Researcher: Which surface does this minibinder cover? The target is a STAS/SEC14 domain-containing protein from Lysobacter.

Target sequence: MEVTMQTDVRIAGDTLILRIEGHATLADARAAAFDAVMLCRDRGLRRLLLDFLDAAVEPPPFYVQRIDIVQEWAEAAPDGFSLALAAPEALLRPDRAGLYVASRLGLDAHAFTDRVEADRWLRQVRPEETPHERRPAP

Starting binder sequence: MSLSSRRSGRLTDEDYERLFRRLERLGVDLVAPQMRRFKRALAAAAENPTGTAGLLSPEAAEALDELKRQGVISSEASEAVEEEFRRRA

The predicted pose of the binder on its target:
């Protein structure tokens, strides 16, 4: 069994989260990501987290494939759509060229190697809304 | 054939990045819908290299010719593609 990709799709608030774990081919990961974009479009969701931090995409996509994949997302995405990709550094190289393409196409997309940073960026933390210290007891 | 496997004319990922940045400087719209066939042909060749060192695959060459006919890519930009592959011959 060469491919053990497991996927999990859920909605948290107004964000769709696709998590991929295990060994995946590029074709399978690409299809899952595209389906997640389409699901956002179908459901009227404007935020997508692609959580690939525990995935091994082998081999990683070449530069030209990264361009083509991001263009595919941008063409399918509705207006006002934000996409965070959380992935291992090896999957994001070189120079995260896909983000340049996203910017050219008006797709608000960013890549991260840290799930917390990806989630924070996607949700745009609001500092004045979190009074946190007075109430809790161990 | 160990020699051919090491120097098969396959572009590295960094070679592709250099090529595409050069195409952008030459005025090529990298995200034009017409570029999709060419990019897919290059990706397929990178994934399964079977061609002659220093040459575009037949599919990539055909797509490049189509881009030239459509006016999407200039003769200068097309030559840049050919030159990049020859560098790896």

Modeller: It covers a largely helical patch. Target F62, Y63, V64 and I67 offer hydrophobic surface to the binder's first two helices, with D68 and Q71 alongside. A binder loop reaches target R104 and L105. All structures and binding effects here are computed estimates that only experiments could confirm. Each round is compared with the template, the best design up to that point.

Researcher: Binder K39, in helix 2, touches target I67 and hydrogen-bonds to Q71. What does K39R do?

Modeller: Predicted binding is about the same, so the template stays. Arginine keeps both contacts, reaches target V64 and forms a salt bridge with D68, while binder V31 stops packing against Q71. The gains and loss may cancel.

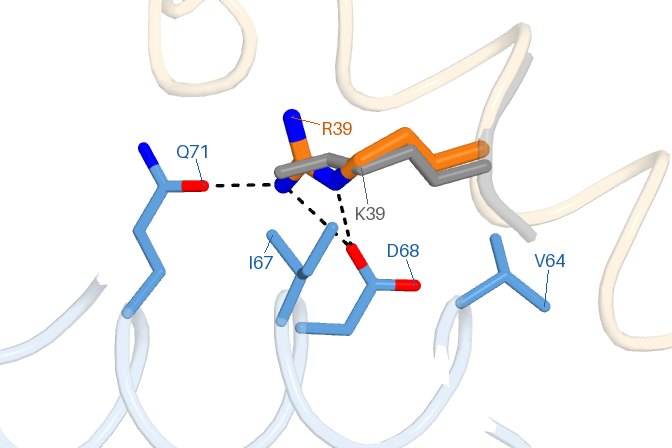
K39R beside target V64, I67, D68 and Q71, with the old side chain gray, the new one orange and target residues blue. These views use one predicted model apiece and draw its polar contacts as dashes; the text goes by what most predictions agree on, which may be fewer bonds.

Researcher: Binder L42, also in helix 2, only grazes target V64. How does L42F fare?

Modeller: It is inferior by the score and is dropped. The complex cannot be modelled reliably, so crowding by the larger ring is only a guess.

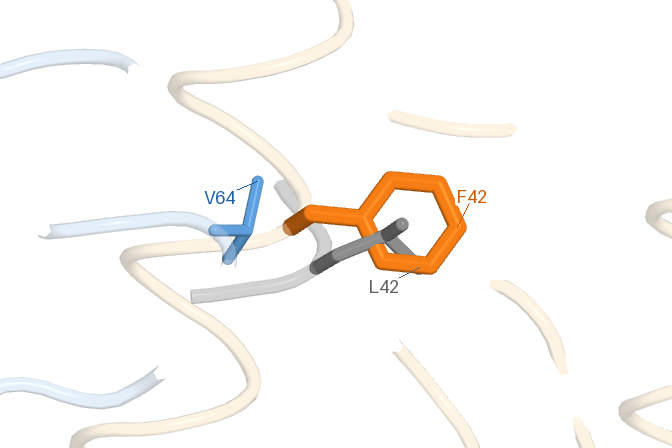
L42F with target V64.

Researcher: Next come E17D, R18E and V31S together. In helix 1, binder E17 rests on target Y63 near the like-charged D95, and R18 has no lasting contact. Loop residue V31 touches target Q71 and L105, its backbone hydrogen-bonding to Q71.

Modeller: This variant is expected to be a much weaker binder and is discarded. Its placement is uncertain. Shortening two contacting side chains may cost packing, but no single substitution can be blamed.

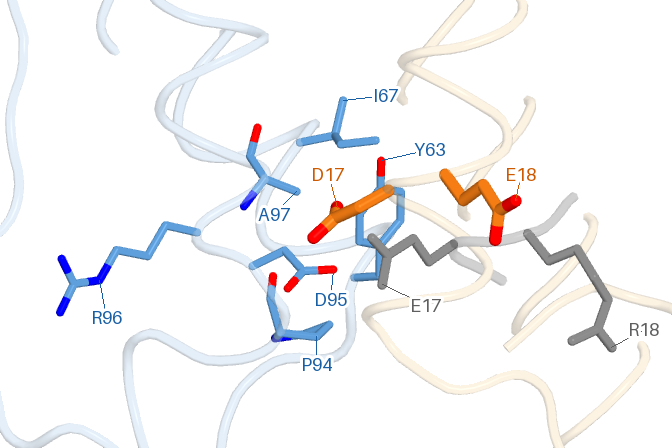
E17D and R18E, overlaid on the template's pose, with target Y63, I67, P94, D95, R96 and A97.

Researcher: What about E17D with V31L and P33T? Binder E17 and V31 have those same contacts, and P33, in helix 2, has no steady partner.

Modeller: The combination is predicted to destabilize the complex greatly, so the template stands. No dependable arrangement emerges to explain it. E17D is shared with the previous round, but has company both times.

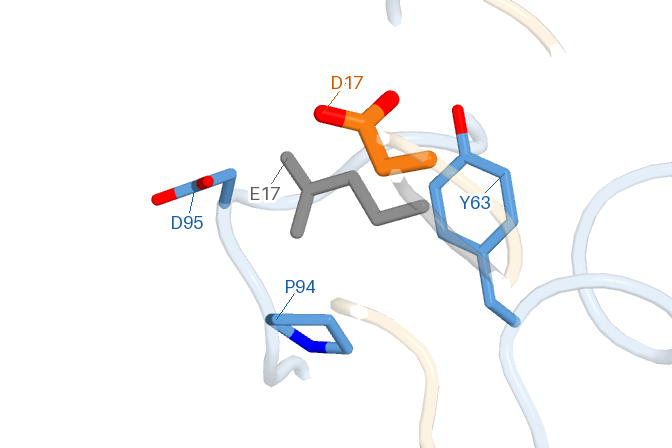
E17D, overlaid on the template's pose, with target Y63, P94 and D95.

Researcher: Binder E24, in helix 1, touches and hydrogen-bonds to target Y100 and pairs with R104. V31 lies against target Q71 and L105, while its loop neighbour A32 has no regular contact. What happens with E24S, V31S and A32T?

Modeller: The variant is predicted to bind far more weakly and is set aside. Two small serines might leave this edge of the site poorly covered, though the binding geometry is too uncertain to tell.

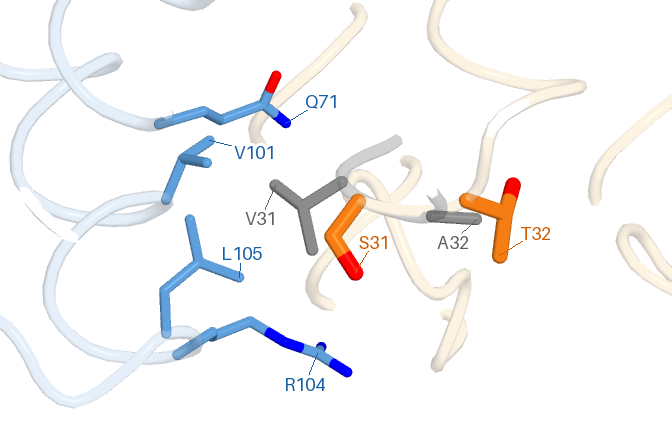
V31S and A32T with target Q71, V101, R104 and L105.

Researcher: And V31Y alone, replacing the valine against target Q71 and L105?

Modeller: The score is essentially level, and valine stays. Tyrosine keeps those contacts and adds target V101 and R104, but binder D29 loses its salt bridge to R104. The ring seems to trade one interaction for another.

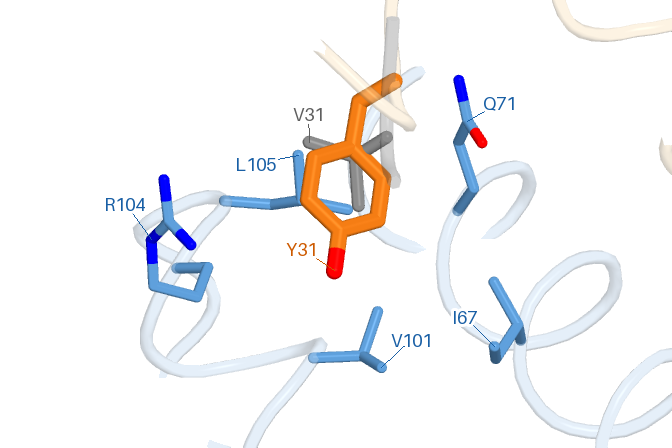
V31Y with target I67, Q71, V101, R104 and L105.

Researcher: That salt bridge to target R104 is the contact binder D29 makes from the loop. What does D29A do?

Modeller: It is far inferior by the score, leaving no trustworthy model of the complex, so aspartate is retained. Alanine cannot pair with arginine. Yet V31Y loses that bridge without a net cost, so either its ring compensates or aspartate also helps shape the loop.

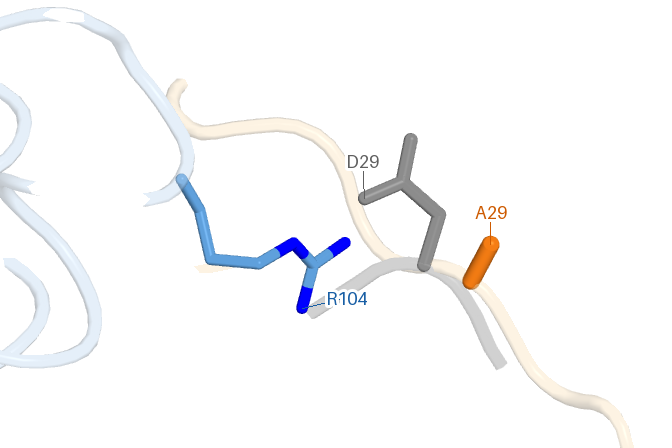
D29A, overlaid on the template's pose, with target R104.

Researcher: Binder A46, in helix 2, sits against target F62. What about A46V?

Modeller: It is predicted to bind much more tightly and becomes the template. Valine keeps F62 and also reaches target Q65, probably filling space that alanine's methyl group leaves open. Elsewhere, binder V31 shifts from target Q71 toward R104, and binder D13 leaves target P94.

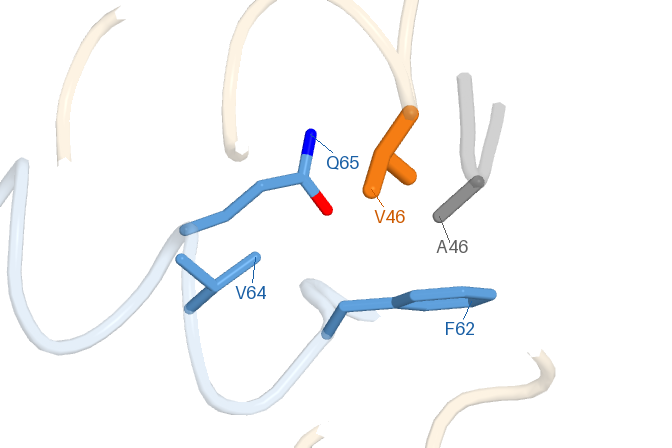
A46V with target F62, V64 and Q65.

Researcher: On this template, binder L11, in a loop, brushes target F62. In helix 2, L42 contacts target V64 and E47 hydrogen-bonds to Q65. How do L11A, L42K and E47N fare?

Modeller: Together they are expected to give a much weaker binder and are not kept. Placing a charge beside hydrophobic V64 could be costly, but the pose is unresolved and the three effects cannot be separated.

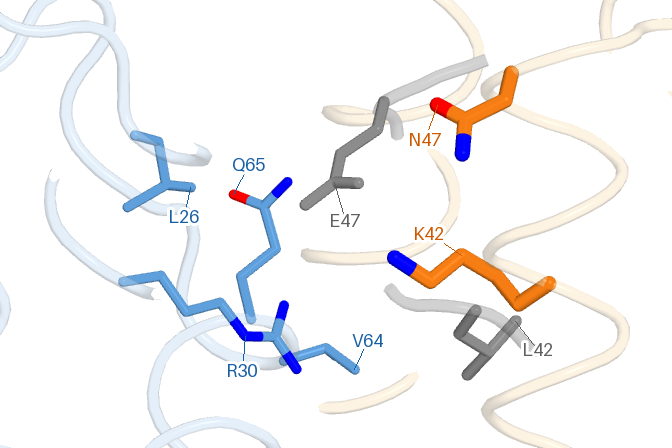
L42K and E47N with target L26, R30, V64 and Q65.

Researcher: Now Y16L, F20L and E47D. In helix 1, binder Y16 covers target F62 and V64, and F20 covers Y63, V64 and I67. E47 has its hydrogen bond to target Q65.

Modeller: A large destabilization of the complex is predicted, so the template is unchanged. Leucines may cover this hydrophobic patch less fully than rings do. That remains an inference, since the variant has no reliable placement and E47D could contribute.

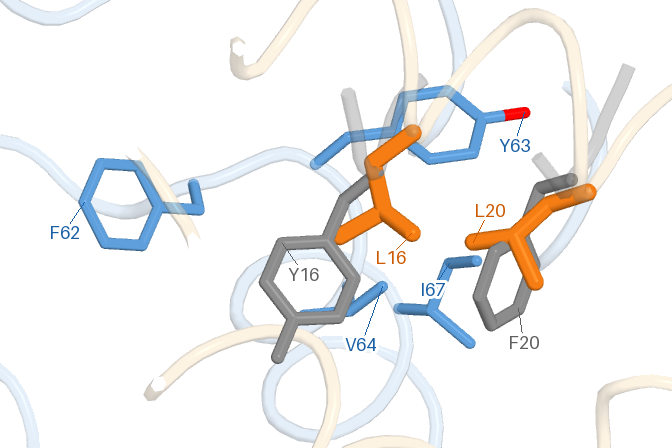
F20L and Y16L with target F62, Y63, V64 and I67.

Researcher: What does E17D do by itself? Binder E17 now touches target Y63 and P94.

Modeller: It is predicted to bind more weakly, so glutamate stays. Aspartate keeps Y63 but misses P94, and binder K39 loses target I67. With the charge unchanged, the shorter reach is the likely cause.

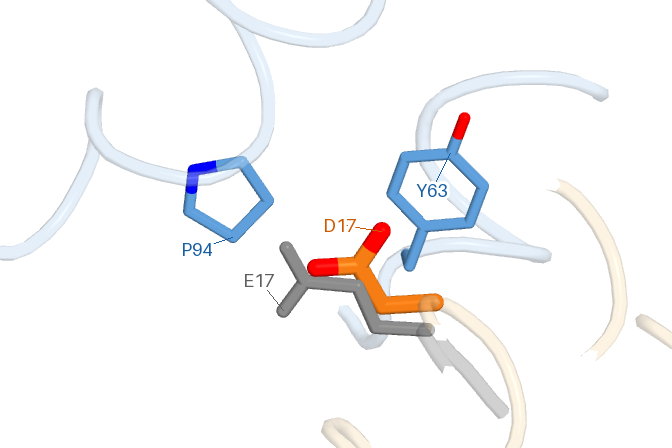
E17D with target Y63 and P94.

Researcher: Binder R40, in helix 2, forms a salt bridge with target D68 but lies near the positive R30. How does R40I compare?

Modeller: By the score it is inferior, and it is not adopted. Isoleucine hardly reaches D68. Removing the repulsion apparently does not make up for leaving that carboxylate without this polar partner.

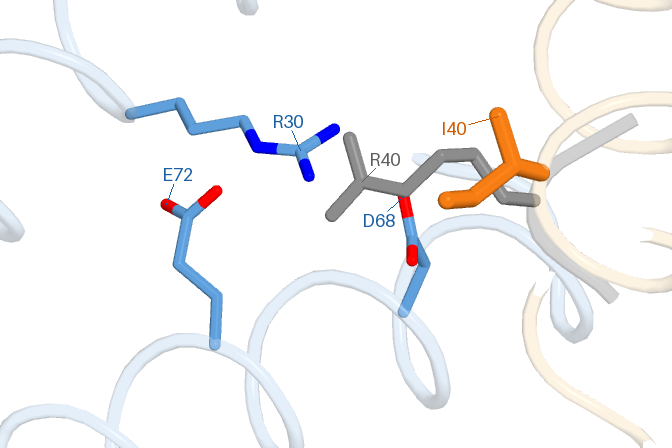
R40I with target R30, D68 and E72.

Researcher: What about V31Y on the current template, where binder V31 touches target R104 and L105?

Modeller: Here it is expected to be a weaker binder, so valine remains. Tyrosine meets target Y100, V101 and R104 but gives up L105. Its earlier neutral result comes with L105 retained, which suggests the ring's value depends on how the loop sits.

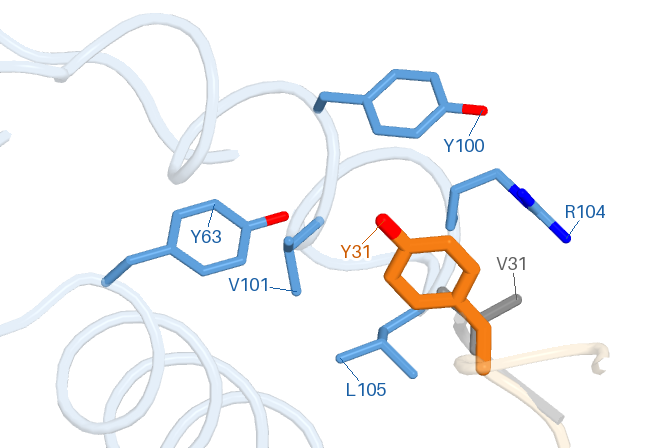
V31Y with target Y63, Y100, V101, R104 and L105.

Researcher: Binder K39 still touches target I67 and hydrogen-bonds to Q71. What happens with K39V?

Modeller: This substitution is predicted to stabilize the complex and joins A46V in the template. Valine keeps I67 and gives up the hydrogen bond. Binder R36 gains a salt bridge to target D68, while binder R40 settles against D68 and away from target R30. Binder E47 loses its bond to target Q65. A compact hydrophobic group may suit I67 while leaving D68 to its neighbours, which would also fit the lack of gain from K39R.

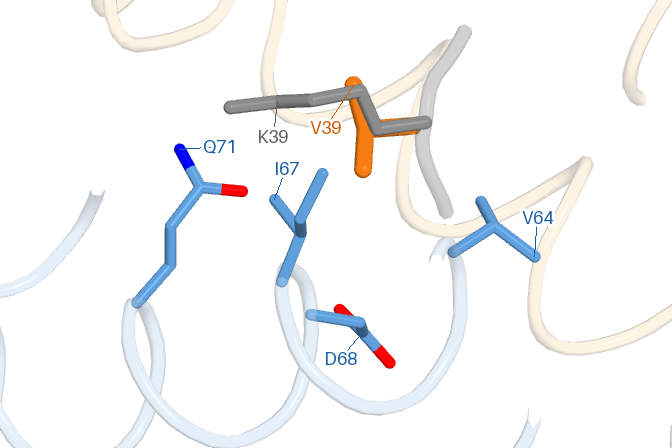
K39V with target V64, I67, D68 and Q71.

Researcher: Next are T12M, Y16I and V31S. Binder T12, in a loop, skims target F62. Y16 covers target F62 and V64, and V31 now meets V101, R104 and L105.

Modeller: The set is far inferior by the score and is dropped. Methionine finds no steady partner, isoleucine keeps only V64, and serine only L105. Binder D13 gains contact with target Y63, but binder R36 loses target D68 and E75. Reduced hydrophobic coverage at both ends is a plausible cause, though the share of each substitution is unknown.

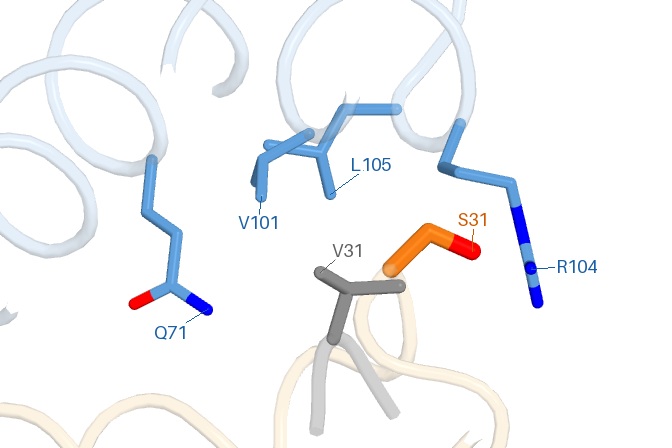
V31S with target Q71, V101, R104 and L105.

Researcher: And E24R, R40H and E47A? Binder E24 now only grazes target Y100, R40 lies against D68, and E47 lightly brushes A27 and Q65.

Modeller: The variant is expected to be a stronger binder, and all three enter the template. Binder R24 hydrogen-bonds to target Y63. H40 both touches and hydrogen-bonds to D68, which isoleucine there cannot do, while A47 stays marginally in contact with Q65. The new hydrogen bonds may explain the gain, but no substitution is isolated.

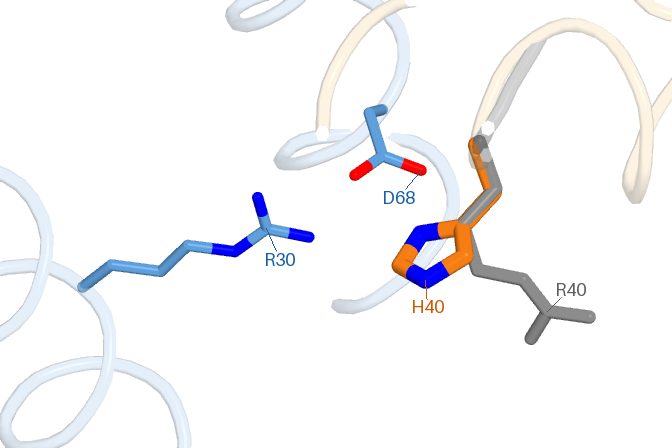
R40H with target R30 and D68.

Researcher: Which design is best overall?

Modeller: That one, carrying E24R, K39V, R40H, A46V and E47A. It is far superior to the start by the score, and its interface is modelled with confidence.

Final binder sequence: MSLSSRRSGRLTDEDYERLFRRLRRLGVDLVAPQMRRFVHALAAAVANPTGTAGLLSPEAAEALDELKRQGVISSEASEAVEEEFRRRA

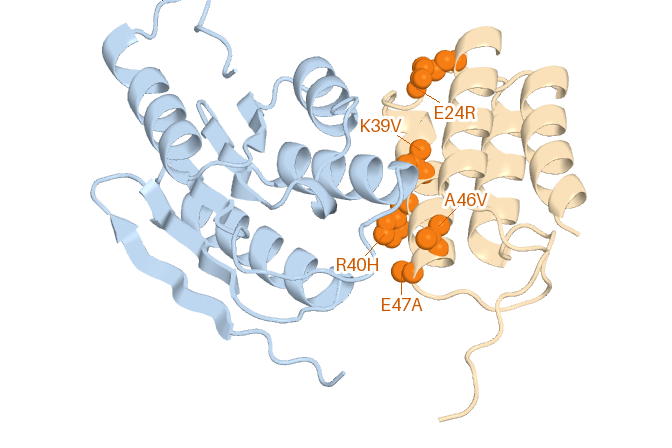
The whole final complex, with the target pale blue, the binder pale orange and side chains that differ from the start as orange spheres.

Researcher: What does this target want from a binder?

Modeller: The predictions favor hydrophobic coverage of target F62, Y63, V64 and I67. Binder Y16 and F20 supply rings, although their replacements appear only in combinations. The clearest gains come from compact valines, at binder position 46 against target F62 and Q65 and at 39 against I67. Binder A43 fits beside target V64, Q65 and D68.

Around that centre, they favor polar partners with enough reach. Binder D13 hydrogen-bonds to the backbone of target Y63, while E17 rests on that residue and R24 hydrogen-bonds to it. Binder R36 pairs with target D68 and E75, and H40 bonds to D68. In the binder's loop, D29 pairs with target R104 and V31 covers V101 and R104.

They disfavor replacing binder D29 with alanine, shortening E17 to aspartate, or putting isoleucine at 40 or phenylalanine at 42. Extra contacts alone are not enough, since neither arginine at 39 nor tyrosine at 31 improves predicted binding.